Changing a minibinder against a DUF1684 protein

The target was a DUF1684 domain-containing protein from Chloroflexota.

Target sequence: MSEIGDFRKSKDQYFGGDPDSPLTPDQRKGFKGLKYFVENADLQFVLSVEEFPDESKDLIQIATSSGDTAPHIRWGQLKFVVDGMPVALTVYRGEGGGDYFLPFMDATTGDDSYSDGRYLDLPLSSDGRLVVDFNYAYNPYCAYNPNWSCPIPPSENRLTVAINAGEMKFPGAGGH

Starting binder sequence: MPGLSPEDLARYRAYQLLLRLALMPYRAKHPGLRSGAERRRLIEQVDREFERAWEQGRVSPEDLMEAARRVVRAL

Backbone model:
Amino acid sequence: MSEIGDFRKSKDQYFGGDPDSPLTPDQRKGFKGLKYFVENADLQFVLSVEEFPDESKDLIQIATSSGDTAPHIRWGQLKFVVDGMPVALTVYRGEGGGDYFLPFMDATTGDDSYSDGRYLDLPLSSDGRLVVDFNYAYNPYCAYNPNWSCPIPPSENRLTVAINAGEMKFPGAGGH
Amino acid sequence: MPGLSPEDLARYRAYQLLLRLALMPYRAKHPGLRSGAERRRLIEQVDREFERAWEQGRVSPEDLMEAARRVVRAL
């Protein structure tokens, strides 16, 4: 079992069996696993962030699915290549040296993947760069249960290429 | 990973799995983007639970999911 396979197995067990799961009780009862793109080695990167100058690191309000906003620091850009196309995504960060957050949409959004976009957590590698592995891309919890309030990816983070990796639509999600 | 022994690579992979697993219950309990203070507290708990799990040889995916729950319970 690959590293992503171990993670996905544990995630399915958590989603299906844990009382703190983001799924409703009825969804857990019928749960047979999340749907994923086939693991895609071409969508795994280790990248340095091109950090914006301090005066350009605005604390912005990102709109959420509940109609309010959530504060984020617009931190910098990740630049990479998908199917021969250079692309960029803006990385956001929590205040005071918080976590990196990568909300995005791509050409699969609303088709094979969740209509309000997906997220990626960006852990540090041993050399201080960010691990950007789209096979770990995940649905906002709003994809499962609309009672969650979830940031909507800003328009600057809508890619025209397909990110064929990570979590696909969850079939039990109404209207989202 | 260039330069890592098999044991060092296994340790790195197990640590990364624990971290990723902990984010699921963490996110359910503490929605929103983590501040630096929140990130530091999370990492301290992950480090503590990982060291215990590693020294006890309890690093199966199931063991690490239980460790992830303990990380979040402490927060």

All structures and binding outcomes here were predicted by computer modelling of the interface, and none was measured.

The first design changed Leu19 to Phe, Leu21 to Met and Leu23 to Phe in the binder's first helix, and was predicted to weaken binding greatly. Phe19 reached the target's Asp99, Asp121 and Pro123, but Met21 lost target Ser10, and the binder shifted. The starting design remained the incumbent, the best so far.

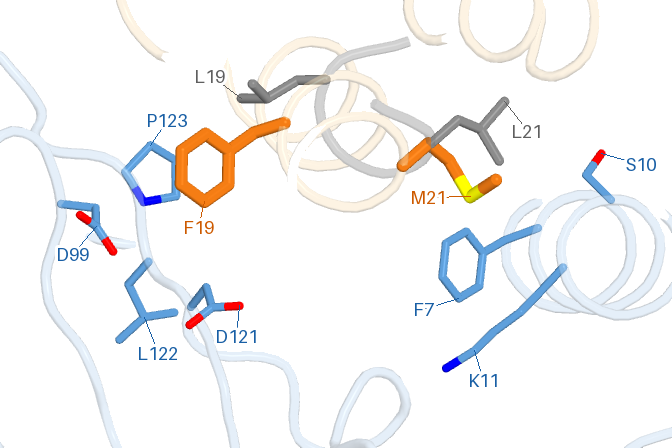
Leu21 to Met and Leu19 to Phe near target Phe7, Ser10 and Asp121, with old side chains gray, new ones orange and target residues blue. Only one of the repeated predictions is pictured each time, with dashes for its possible hydrogen bonds; a bond that most other predictions lack is treated as absent in the text.

Changing Arg13 to Ser, Arg27 to Pro, Ala28 to Ser and Leu33 to Gln sharply weakened predicted binding. The first helix lost salt bridges to target Glu3 and Asp121, and loop residue 33 let go of the target. Proline may also have distorted the helix.

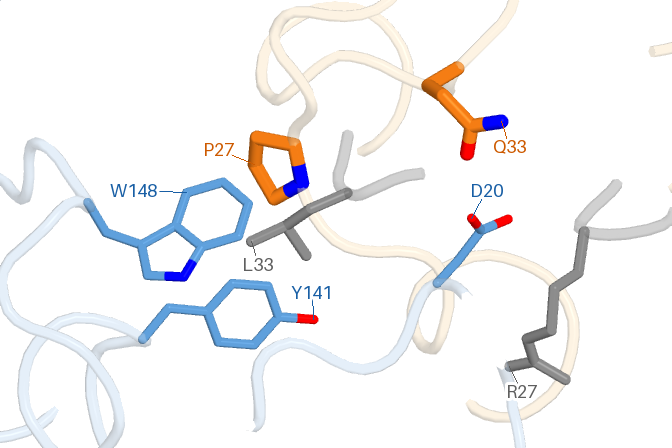
Leu33 to Gln and Arg27 to Pro, overlaid near target Asp20, Tyr141 and Trp148.

On its own, Arg27 to Met was predicted to weaken binding severely. The arginine had paired with target Asp121, hydrogen-bonded to Tyr138 and lain against Tyr138 and Tyr141. With methionine, the binder could not be placed reliably, suggesting that this site needs arginine's charged, hydrogen-bonding tip as well as its length.

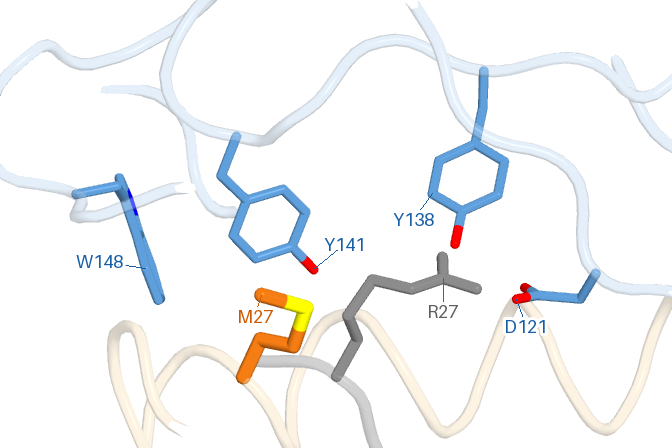
Arg27 to Met beside target Asp121, Tyr138, Tyr141 and Trp148.

Leu23 to Arg, Arg39 to Val and Arg69 to Leu, one in each helix, made predicted binding much weaker. Leu23 had touched target Asp121, while the arginines had paired with target Asp99 and Asp18. No dependable complex emerged, perhaps because hydrophobic side chains cannot replace those salt bridges.

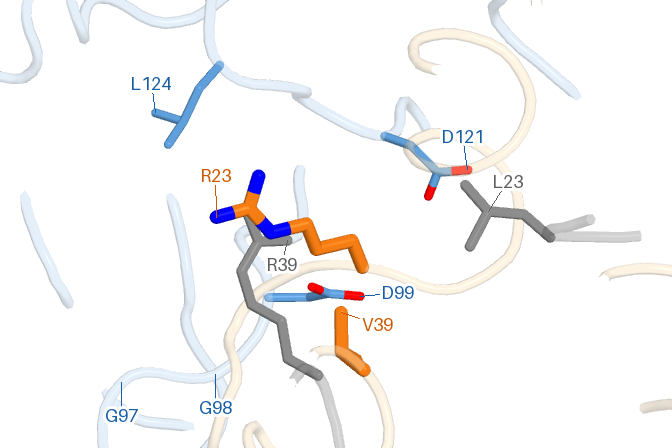
Leu23 to Arg and Arg39 to Val, overlaid near target Gly98, Asp99 and Asp121.

With Leu21 to His, Met24 to Leu, Arg34 to Pro and Gly36 to Ala, modelled binding weakened drastically, and the binder's placement became uncertain. Leu21 and Met24 had covered the target helix bearing Phe7 and Tyr14. Residues 34 and 36 had made backbone hydrogen bonds to target Asp99 and Glu95, which less flexible replacements may have disturbed.

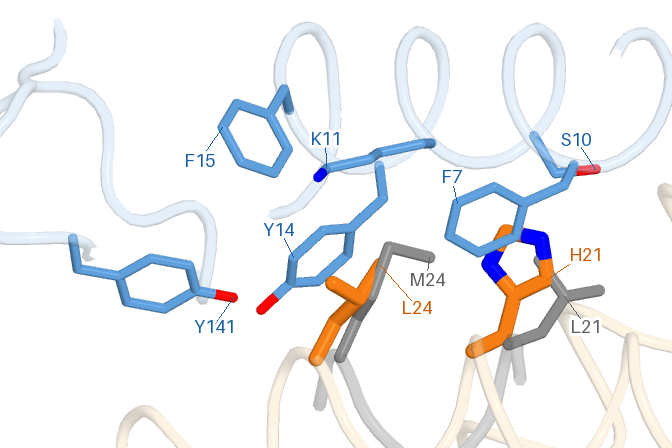
Met24 to Leu and Leu21 to His near target Phe7, Ser10, Lys11 and Tyr14.

Arg34 to Met, in the binder's loop, was predicted to strengthen binding and became the incumbent. Methionine gave up the salt bridge to target Asp99 but kept the packing and backbone hydrogen bond, so the charge was apparently dispensable. Elsewhere, binder Tyr12 and Gln16 gained contacts with target Ser125 and Leu124, which may have contributed.

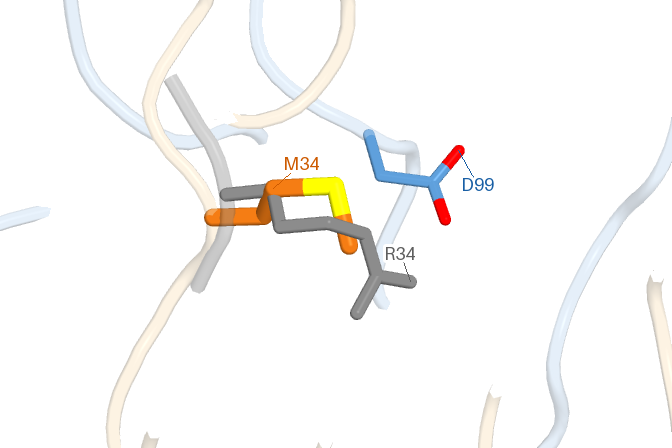
Arg34 to Met beside target Asp99.

Arg20 to Tyr, Ala28 to Phe, Ser35 to Tyr and Arg69 to Asp together weakened predicted binding greatly. All three rings found partners, with Phe28 meeting the target's Tyr119, Tyr141 and Trp148. However, the binder shifted and lost salt bridges to target Glu3 and Asp18, the latter of which Asp69 would tend to repel.

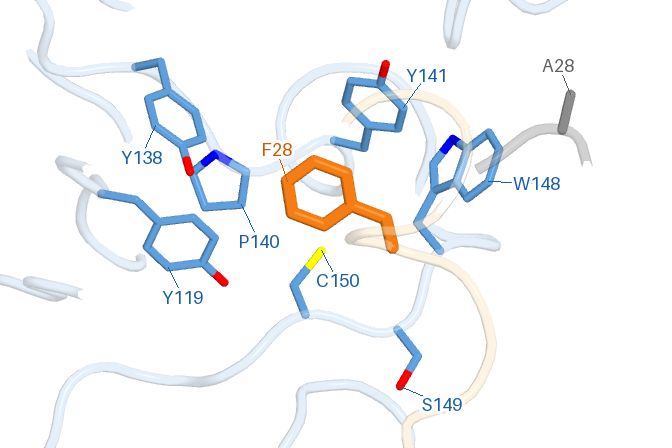
Ala28 to Phe, overlaid near target Tyr119, Pro140, Tyr141 and Trp148.

A design with Arg20 to Met, Arg27 to Met, Ala28 to Leu and Gly36 to Ser was expected to bind far more weakly. It docked differently, without residue 27's links to target Asp121 and Tyr138 or residue 36's backbone bond to target Glu95. Hydrophobic packing seemed a poor substitute for these polar contacts.

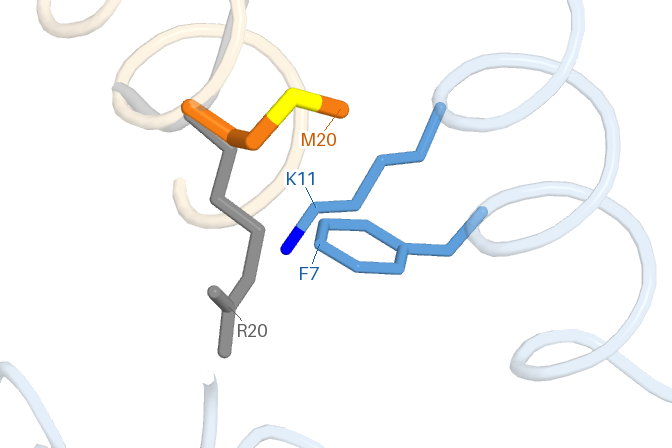
Arg20 to Met, overlaid near target Phe7 and Lys11.

Met65 to His, in the third helix, left predicted binding essentially unchanged and was not kept. Histidine still lay against target Tyr14, and added contact with Gln13 and a hydrogen bond to Ser10. Binder Arg27 gained a salt bridge to target Asp99 but lost its tyrosine packing, so gains and losses may have cancelled.

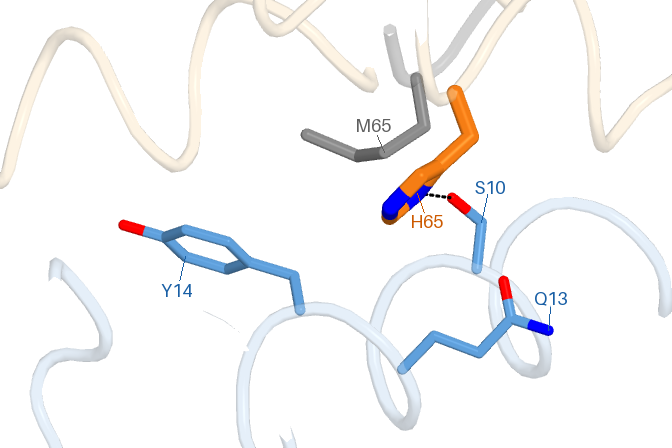
Met65 to His beside target Ser10, Gln13 and Tyr14.

Combining Arg13 to Lys, Met24 to Ile, Pro25 to Val and Gly32 to Arg strengthened predicted binding, and all four entered the incumbent. Ile24 added target Phe7 to its contacts with Lys11 and Tyr14. Val25 stayed against target Tyr14, joined now by binder Ala28. Lys13 lacked the old salt bridge to target Glu3, and Arg32 only grazed the target. Better hydrophobic fit and removal of a helix proline are plausible causes, though neither was tested alone.

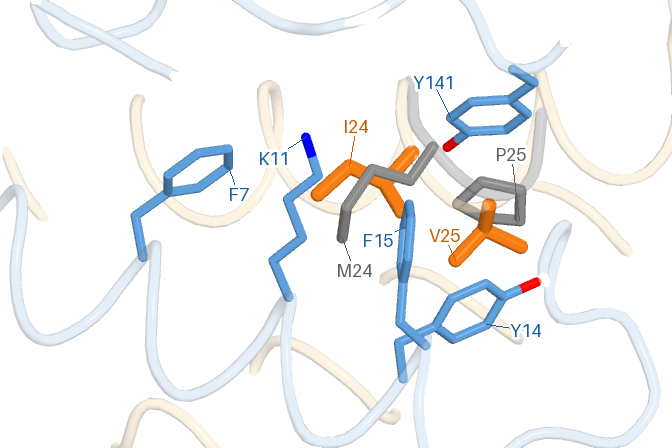
Met24 to Ile and Pro25 to Val near target Phe7, Lys11, Tyr14 and Tyr141.

Met1 to Leu, at the binder's N-terminus, was predicted to weaken binding and was dropped. Neither residue held a steady contact with the target, and the mixed gains and losses elsewhere did not explain the result.

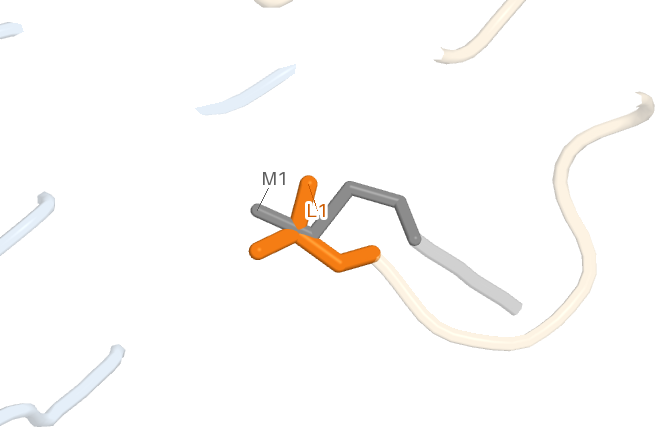
Met1 to Leu, with no target residue near enough to draw.

After Tyr12 to Ile, Pro31 to Asn, Pro61 to Arg and Met65 to Trp, computed binding was much weaker. Arg61 formed a salt bridge with target Asp6, and Asn31 and Trp65 hydrogen-bonded to the target's backbone. Yet residue 12 left target Ser125, Arg27 lost packing against target Tyr138, and Lys29 lost its salt bridge to target Asp20. The new bonds apparently did not repay the disruption.

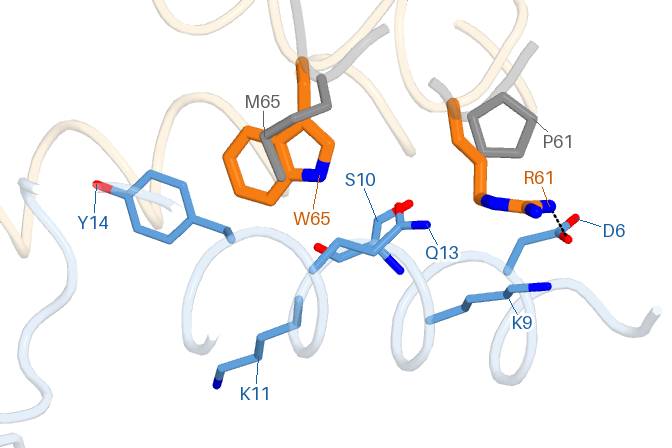
Pro61 to Arg and Met65 to Trp near target Asp6, Lys9, Ser10 and Tyr14.

Arg20 to Ile, Ile24 to Tyr and Arg27 to Thr, along one face of the first helix, were predicted to weaken binding sharply. Tyr24 hydrogen-bonded to target Lys11, but Ile20 only brushed the surface, and the binder moved. Threonine, short and uncharged, lost arginine's bonds to target Asp121 and Tyr138.

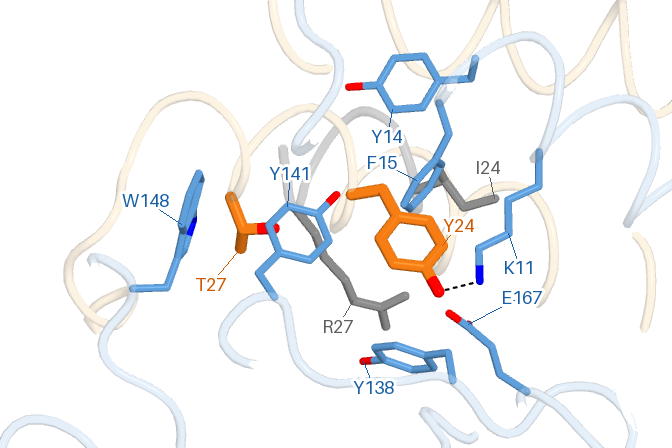
Ile24 to Tyr and Arg27 to Thr near target Lys11, Tyr138 and Tyr141.

Leu17 to Phe, Leu33 to Pro and Ala37 to Glu were predicted to strengthen binding, giving a new incumbent. Phe17 covered target Asp6 as well as Phe7. In the loop, Pro33 traded the target's His72 and Phe101 for Ala70, Ser149 and Pro151, while Glu37 in the second helix bonded backbone to backbone with target Glu95. Binder Lys13 also gained a salt bridge to target Glu3. Broader packing and a stiffer loop may have helped, but the credit cannot be divided.

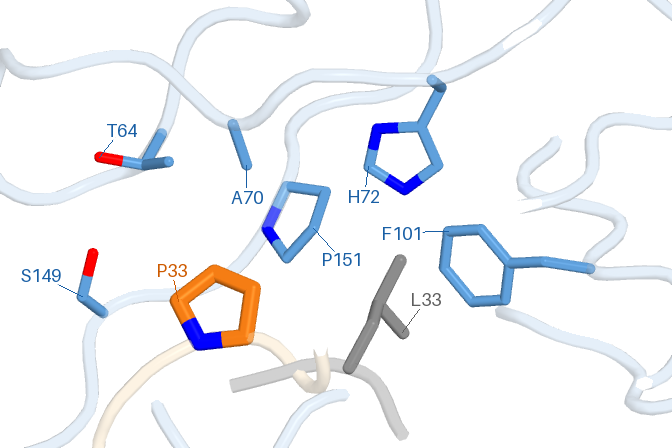
Leu33 to Pro near target Ala70, His72, Phe101, Ser149 and Pro151.

His30 to Val made no appreciable difference to predicted binding, so the incumbent stood. Both residues merely skimmed target Trp148, suggesting that this loop position contributed little.

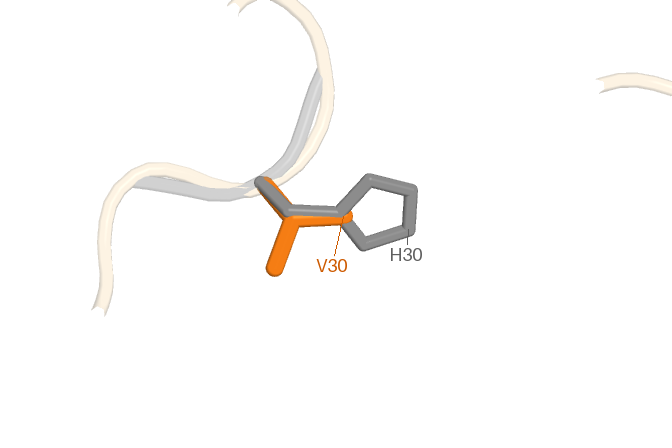
His30 to Val, with no target residue near enough to draw.

Changing Phe17 to Leu, Ala28 to Leu and Arg69 to Asn weakened predicted binding. Leu17 kept the same partners, but Asn69 replaced the salt bridge to target Asp18 with a hydrogen bond and lost target Tyr14. Leu28 left the target's Tyr14 and Asp20 for Phe15, Tyr138 and Tyr141 as the binder shifted, possibly to accommodate its bulk.

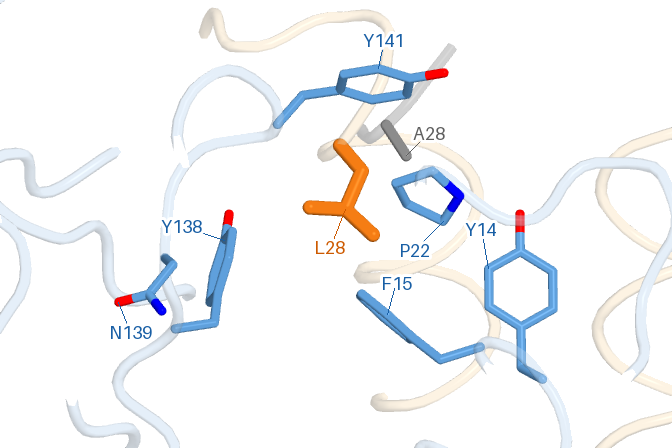
Ala28 to Leu, overlaid near target Tyr14, Phe15, Tyr138 and Tyr141.

The best design overall carried Arg13 to Lys, Leu17 to Phe, Met24 to Ile, Pro25 to Val, Gly32 to Arg, Leu33 to Pro, Arg34 to Met and Ala37 to Glu. Its interface was modelled with confidence, and it was predicted to bind far more strongly than the starting design.

Final binder sequence: MPGLSPEDLARYKAYQFLLRLALIVYRAKHPRPMSGEERRRLIEQVDREFERAWEQGRVSPEDLMEAARRVVRAL

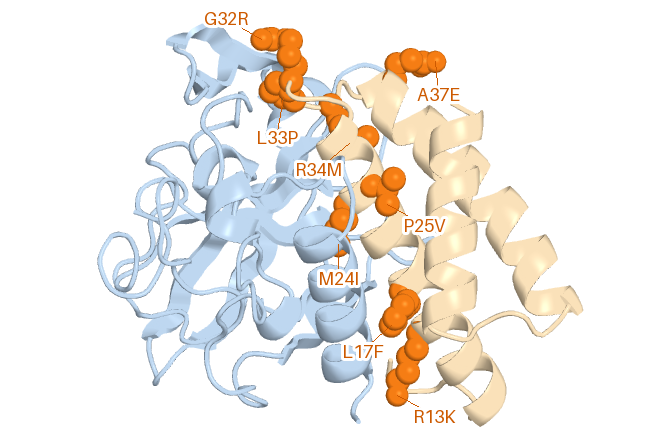
The final complex, with the target pale blue, the binder pale orange and side chains that differ from the start as orange spheres.

Against this target, the predictions favor hydrophobic side chains at binder positions 17, 21, 24 and 25, covering the target's Phe7 and Tyr14. Nearby position 65 accepted methionine or histidine. Around that patch they favor positive charges facing acids: binder Lys13, Lys29, Arg32, Arg39 and Arg69 paired with target Glu3, Asp20, Asp68, Asp99 and Asp18, respectively. The clearest preference is for Arg27, which linked target Asp121 and Tyr138; every design replacing it, including one with no other change, had much weaker predicted binding. In and just after the loop, the favored arrangement has packing by Pro31 and Pro33, methionine at 34, and backbone bonds from Gly36 and Glu37 to target Glu95.

The predictions argue against trading salt bridges for bulk. They also discourage enlarging the binder's Ala28 or replacing its Arg20, Leu23 or Arg69, although those changes were only tried alongside others.